# Shaping a nanobody against a dinitrogenase iron-molybdenum cofactor protein

The target is a dinitrogenase iron-molybdenum cofactor protein from Eubacteriales, or possibly one domain of it.

Target sequence: MKIAVTYENEQIFQHFGHCEAFKVYEVENSKVLSSQVVGTGGSGHEALAVFLKNLGVETLICGGIGGGARTALAQAGIELYPGASGNADEAVDALLKGNLAYDPDTMCNHHHEGGEHSCHGHGGSCSH

Starting nanobody: QVQLVESGGGLVQPGGSLRLSCAASGFPISKALMTWVRQAPGKGPEWIADIILKLPKYRDDSTKGRFTISRDNAKNTLYLQMTSLKPEDTALYYCTARRGIRSLGDEATEYRGPGTQVTVSS

Co-folded model of the target and the binder:
């Protein structure tokens, strides 16, 4: 299966809609077999979701992400791990061990205070 | 609010089959590492199988040959299908879930159910 990470300089990139590259990992038996950095060639959440789908990506790790992007990724059948930060390779390894630190409550509607859906200062990265 | 509840255990003859269920509430199992563990009386816990995403993993080839881990994300339920059961499979079987959710803290990231007893005897 293929896992992608929004990627810049070894790190998880924090703005999904502005992402210029993904690091795509091929995984089998909970092991990373190979990885490559792939440039997006475009922007906007619908174009990026189609790009990931066409690459055969099934799972995405990202930082901040808005509702429109979530909808586009869900329509593409991509499982989402949002609100992650730090090294991309380490995030993939942590995901496979069930240890990835991420925030499933996406809605950083940058000016809203959600209950269980906390936007922990990810406001700049929450786009709709 | 996170809860795991196992069912489907019972008494079965050698060579028989059982399907264990682990019903989860309070979180989506689709995003967690879900694990089956068993513990026989007087023995330490024994990891059987786990699943993350679409990636099942088994303790060994013998376990893979007789046991199948699966899940139904719509029902938020983990399964262990067991076949060709042997007396040495007698144990308490329980599921665990690991979630790496930063806002929940360490205690909130790992959960275990009370288990369901499997007894294989003639």
């Amino acid at each position: 299966m293929k896992i992608a990470v929004t990627y810049e300089n070894e790190q998880i990139f924090q703005h999904f809609g502005h992402c210029e590259a993904f690091k795509v990992y091929e995984v089998e038996n909970s092991k990373v077999l190979s990885s490559q950095v792939v440039g997006t060639g475009g922007s906007g959440h619908e174009a990026l979701a189609v790009f990931l789908k066409n690459l055969g990506v099934e799972t995405l790790i990202c930082g901040g992400i808005g509702g429109g992007a979530r909808t586009a990724l869900a329509q593409a059948g991509i499982e989402l791990y949002p609100g992650a930060s730090g090294n991309a390779d380490e995030a993939v390894d942590a995901l496979l061990k069930g240890n990835l630190a991420y925030d499933p409550d996406t809605m950083c509607n940058h000016h809203h205070e959600g209950g269980e859906h906390s936007c922990h200062g990810h406001g700049g990265s929450c786009s709709h | 609010q996170v809860q795991l509840v196992e069912s489907g255990g019972g008494l079965v003859q050698p060579g028989g089959s059982l399907r264990l269920s682990c019903a989860a509430s309070g979180f989506p199992i689709s995003k967690a590492l879900m694990t089956w563990v068993r513990q026989a009386p007087g023995k330490g816990p024994e990891w059987i199988a786990d699943i993350i995403l679409k990636l099942p993993k088994y303790r060994d080839d013998s376990t893979k040959g007789r046991f199948t881990i699966s899940r139904d994300n719509a029902k938020n339920t983990l399964y262990l299908q067991m076949t060709s059961l042997k007396p040495e499979d007698t144990a308490l079987y329980y599921c665990t879930a690991r979630r790496g959710i930063r806002s929940l803290g360490d205690e909130a990231t790992e959960y275990r159910g009370p288990g369901t007893q499997v007894t294989v005897s003639s």

The site includes the target's strand residues M1, V27, T59 and E79 to Y81, helix residues L95 to K97, and loops carrying E58, G83 to S85 and G98 to P104. The nanobody meets it with its binding loops, CDR1, CDR2 and CDR3. Numbering runs sequentially along each chain and follows no antibody scheme.

All structures and effects on binding here come from computation, not experiment. Each step mutates the running best, initially the starting nanobody, and is compared with it.

## Around the binding loops

Problem: What do S30R and L33D in CDR1 do together?

Solution: The design ranks far lower, with no reliable placement on the target. Binder S30 originally grazes target E79 and Y81, while binder L33 rests against target G98. Burying a charge in place of leucine may be costly, but neither mutation is tested alone.

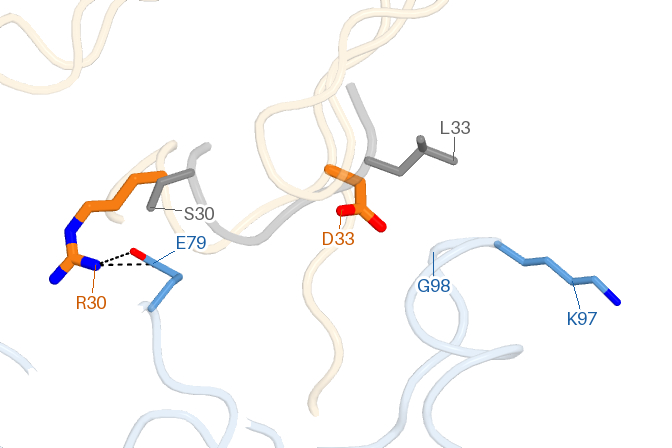
S30R and L33D near target E79, K97 and G98, with old side chains gray, new ones orange and target residues blue. Dashes in these pictures mark polar contacts in a single prediction; the text goes by what most predictions agree on, which may be fewer bonds.

Problem: How does S103N in CDR3 fare?

Solution: The ranking hardly moves, so serine stays. It has no stable contact, and asparagine only brushes target Y102 and D103. Nearby, binder I101 trades packing against target Y102 and P104 for packing against A101 and backbone hydrogen bonds with L100 and Y102, perhaps an even exchange.

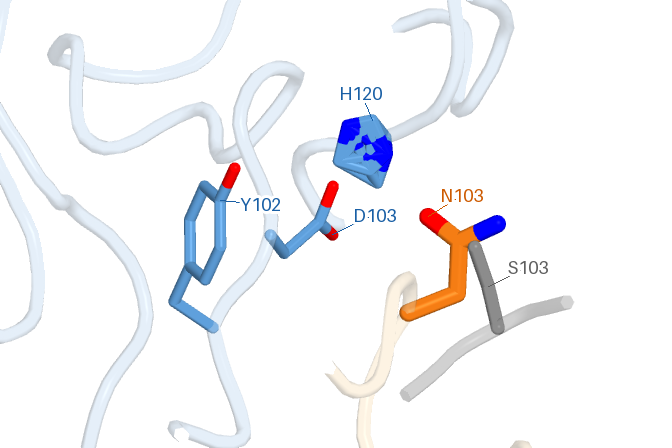
S103N with target Y102, D103 and H120.

Problem: What follows from L53I in CDR2 with R98G in CDR3?

Solution: The modelled interface deteriorates sharply, leaving the binding position uncertain. Beforehand, binder L53 lies against target M1, T59 and Y81, and binder R98 hydrogen-bonds to the backbone of target K97. Isoleucine branches differently and glycine has no side chain, so either could be responsible.

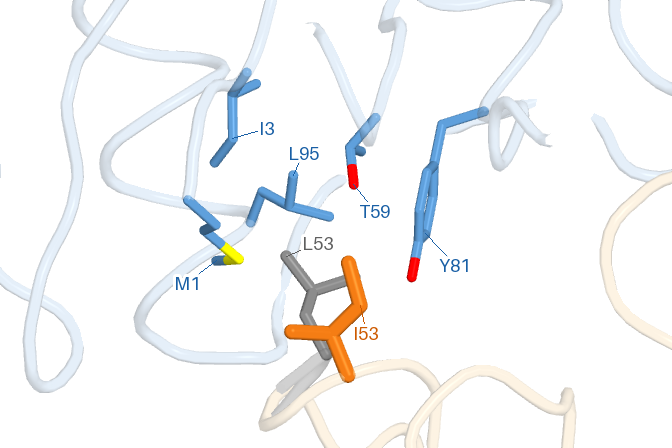
L53I among target M1, I3, T59, Y81 and L95.

Problem: What is the effect of G100R in CDR3?

Solution: Predicted affinity increases, and G100R joins the running best. Glycine offers only a backbone hydrogen bond with target Y102. Arginine keeps it, lies along target N99, L100 and A101, and hydrogen-bonds to the N99 backbone. A long side chain with a polar tip seems to suit this loop.

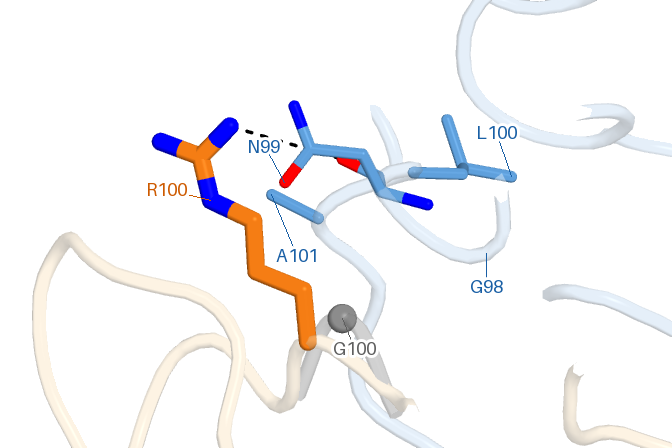
G100R beside target G98, N99, L100 and A101.

## CDR2 at the strands and helix

Problem: How does L53T in CDR2 compare?

Solution: It ranks far worse, and no convincing complex emerges. In the running best, leucine fits among target M1, I3, T59, Y81 and L95. Threonine is probably too short and polar for this largely hydrophobic patch.

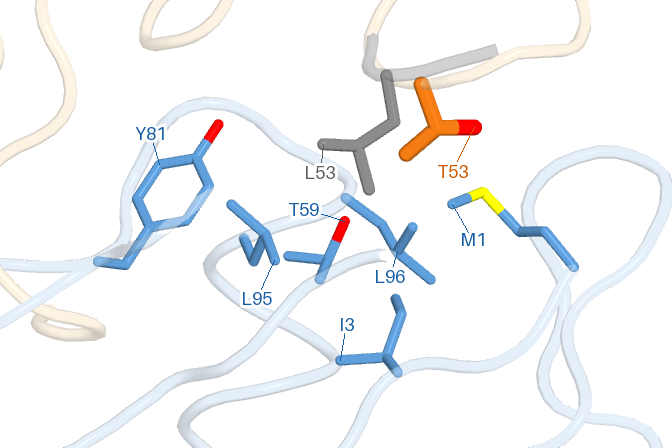
L53T, overlaid on the earlier pose, with target M1, T59, Y81 and L95.

Problem: And I52Y, next door?

Solution: This is predicted to weaken binding greatly. Isoleucine sits against L96 in the target's helix, whereas the tyrosine variant cannot be placed reliably. The larger ring may not fit there.

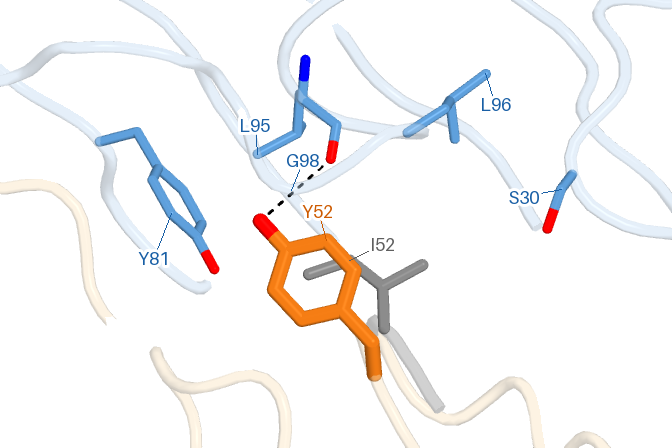
I52Y near target Y81, L95 and L96.

## CDR3 and the other binding loops

Problem: What happens with I101M, R102F and S103Y in CDR3?

Solution: Predicted affinity decreases steeply. Methionine preserves isoleucine's contacts with target Y102 and P104, and binder position 103 still has no stable partner. Phenylalanine contacts target D103 but loses arginine's hydrogen bonds to target S85 and the G83 backbone. Backbone bonds from binder K31 to target Y81 and binder R100 to target Y102 also vanish. These polar losses plausibly explain the drop, though no mutation is isolated.

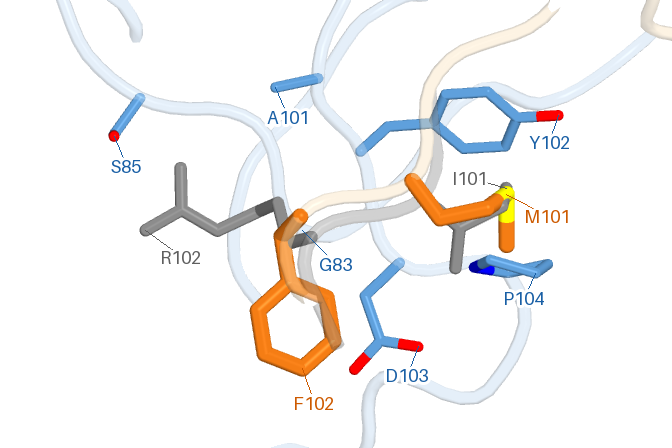
R102F and I101M with target G83, S85, Y102, D103 and P104.

Problem: Where do L33I in CDR1 and L53H in CDR2 leave the design?

Solution: It ranks far lower and has no dependable pose. Binder L33 only skims target K97 and G98, while binder L53 occupies the hydrophobic patch. Polar histidine is therefore the likelier cause, although the pairing cannot prove it.

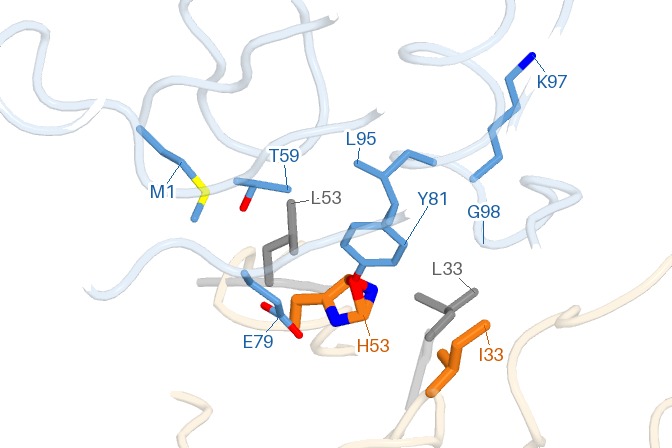
L53H and L33I with target M1, T59, Y81, K97 and G98.

Problem: What comes of K54R in CDR2 with R99E and R102K in CDR3?

Solution: The modelled interface improves, and all three are carried forward. Binder R54 keeps the salt bridge to target E58 and now leans on target M1. Binder K102 preserves arginine's hydrogen bonds to target G83 and S85, and position 99 still just grazes target G98. Elsewhere, binder K31 gains contact with target E79, while binder L53 loses target I3. These small shifts single out no cause.

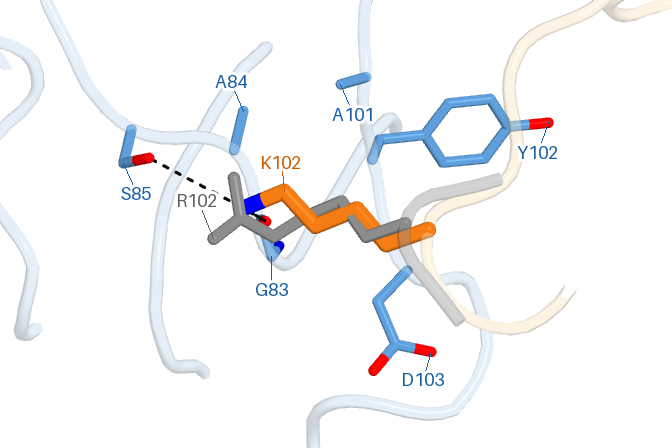
R102K near target G83, S85, A101 and Y102.

Problem: How does R54K in CDR2 fare alongside R98I and K102A in CDR3?

Solution: The combination ranks far worse, with no trustworthy binding position. R54K restores a lysine that can pair with target E58, and binder R98 has only light contact with target K97 to N99. Alanine cannot make lysine's bonds to target G83 and S85, making K102A a plausible but unproven cause.

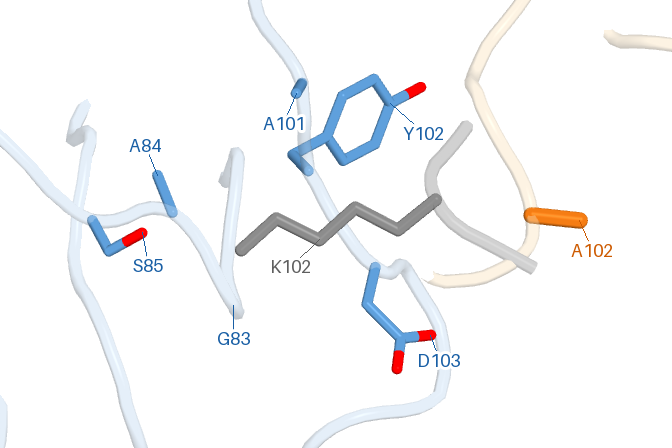
K102A, overlaid on the earlier pose, with target G83, S85, A101 and Y102.

Problem: What about R54S and L55M in CDR2 with I101P in CDR3?

Solution: The modelled interface deteriorates markedly. Serine loses the salt bridge to target E58, while methionine keeps leucine's contacts with target M1 and V27. Proline meets target N99 and A101 instead of Y102 and P104, and neighbouring CDR3 contacts rearrange. Both the lost charge pair and the shifted loop may contribute.

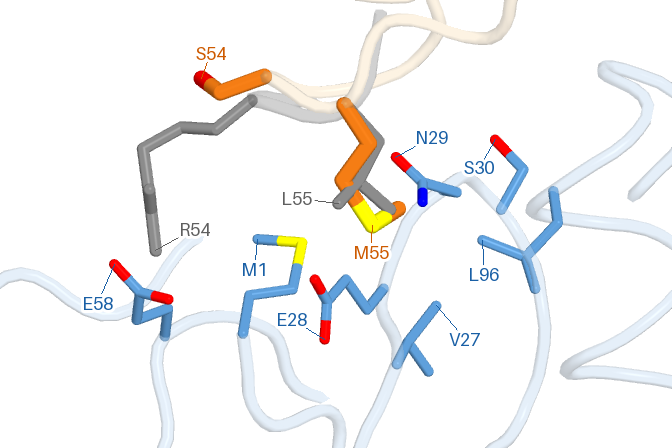
L55M and R54S near target M1, V27 and E58.

Problem: What do R100Y, I101W and A108Q do to CDR3?

Solution: They are predicted to weaken binding severely, and the complex becomes uncertain. They replace the arginine bonded to target N99, the isoleucine against target Y102 and P104, and an alanine that brushes target G98 and N99. The bulkier set may crowd this target loop.

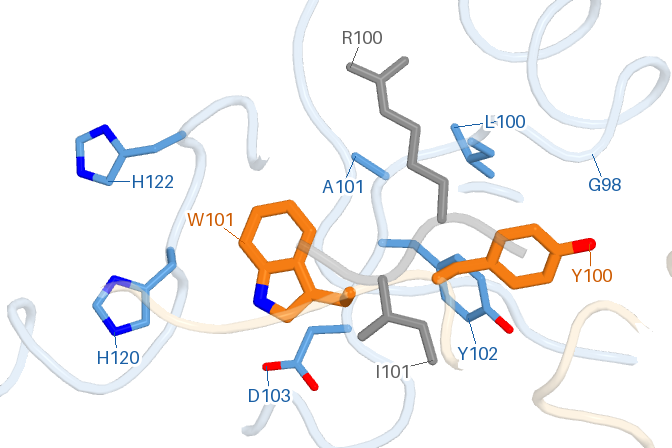
R100Y and I101W with target G98, L100, A101 and Y102.

## Across the helix, strands and long target loop

Problem: How does I52D in CDR2 rank?

Solution: It ranks far lower, without a reliable pose. Aspartate puts a charge where isoleucine meets target L96. Taken with I52Y, this suggests a preference for a moderately sized aliphatic side chain.

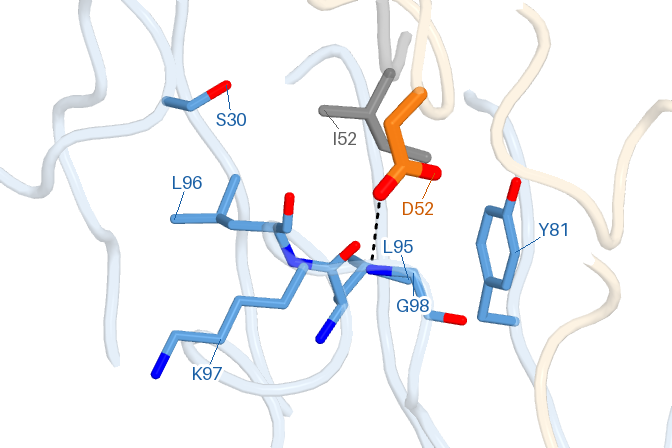
I52D beside target L95, L96 and K97.

Problem: What results from L53V in CDR2 with R100S in CDR3?

Solution: Predicted affinity decreases greatly, and no clear binding arrangement remains. Both mutations shorten side chains, one facing target M1, T59 and Y81, the other target N99 to A101. Lost reach at either spot could account for it.

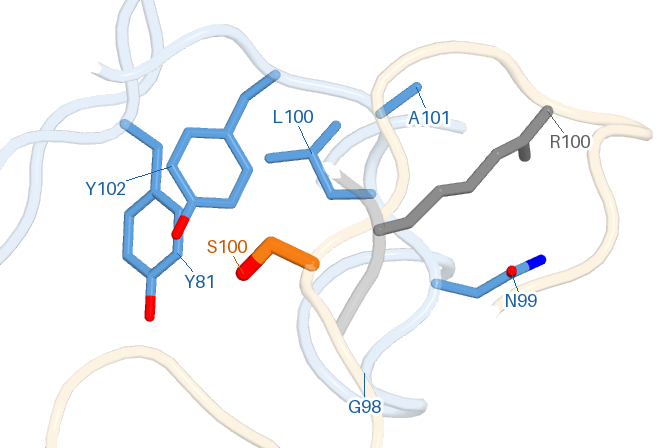
R100S, overlaid on the earlier pose, with target N99, L100, A101 and Y102.

Problem: What do K31R in CDR1 and L55M in CDR2 change?

Solution: The design ranks higher and becomes the running best. Arginine gives up lysine's hydrogen bond to the target L80 backbone but adds a salt bridge with target E79 and a hydrogen bond to target Y102. Methionine retains target M1 and V27, and binder L53 regains contact with target L95. The new polar contacts may explain the gain, but L55M could share the credit.

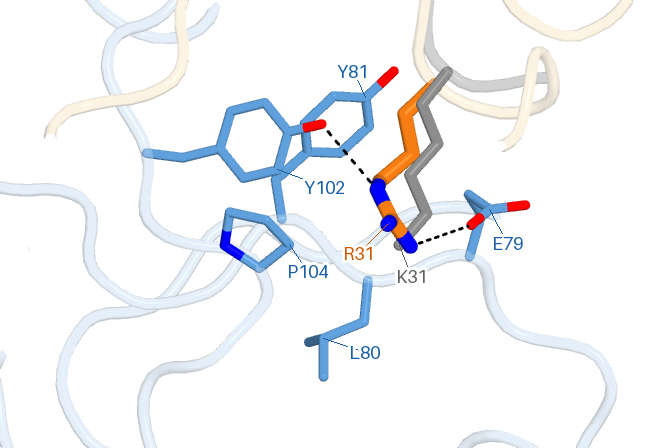
K31R among target E79, L80, Y81 and Y102.

Problem: How does R100T in CDR3 compare?

Solution: It ranks worse, so arginine stays. Threonine still lies against target N99, L100 and A101 and keeps the backbone bond with Y102, but hydrogen-bonds to the backbone of target G98 instead of N99. Arginine's reach or charge may be what distinguishes it.

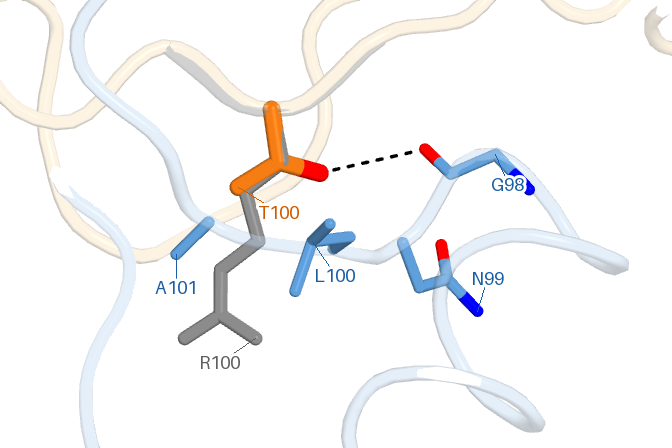
R100T beside target G98, N99, L100 and A101.

## The whole interface

The overall best comes from step 15. It carries K31R, K54R, L55M, R99E, G100R and R102K, ranks far higher than the start, and has a confidently predicted interface.

Final nanobody: QVQLVESGGGLVQPGGSLRLSCAASGFPISRALMTWVRQAPGKGPEWIADIILRMPKYRDDSTKGRFTISRDNAKNTLYLQMTSLKPEDTALYYCTARERIKSLGDEATEYRGPGTQVTVSS

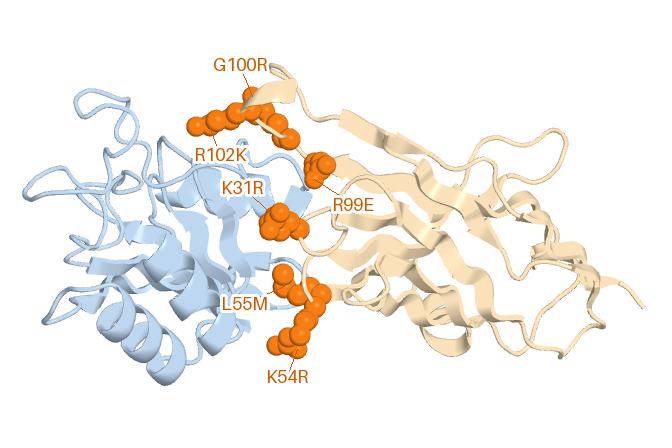
The final complex, with the target pale blue, the binder pale orange and side chains that differ from the start as orange spheres.

The predictions favor hydrophobic side chains in CDR2: isoleucine at binder position 52 against target L96, leucine at 53 against target M1, T59, Y81 and L95, and methionine or leucine at 55 against target M1 and V27.

Around these, they favor long, positively charged side chains. Binder R31 and R54 pair with target E79 and E58, binder R100 follows target N99 to A101, and lysine or arginine at binder position 102 reaches target G83 and S85. The CDR3 backbone hydrogen-bonds with target Y102, while binder I101 rests against that residue and target P104.

They disfavor tyrosine or aspartate at binder position 52 and threonine at 53 or 100. Every other replacement of binder L53 also ranks far lower, as do designs that put aromatics or proline into CDR3 or remove the charge at binder position 54 or 102, though that evidence comes only from combined mutations.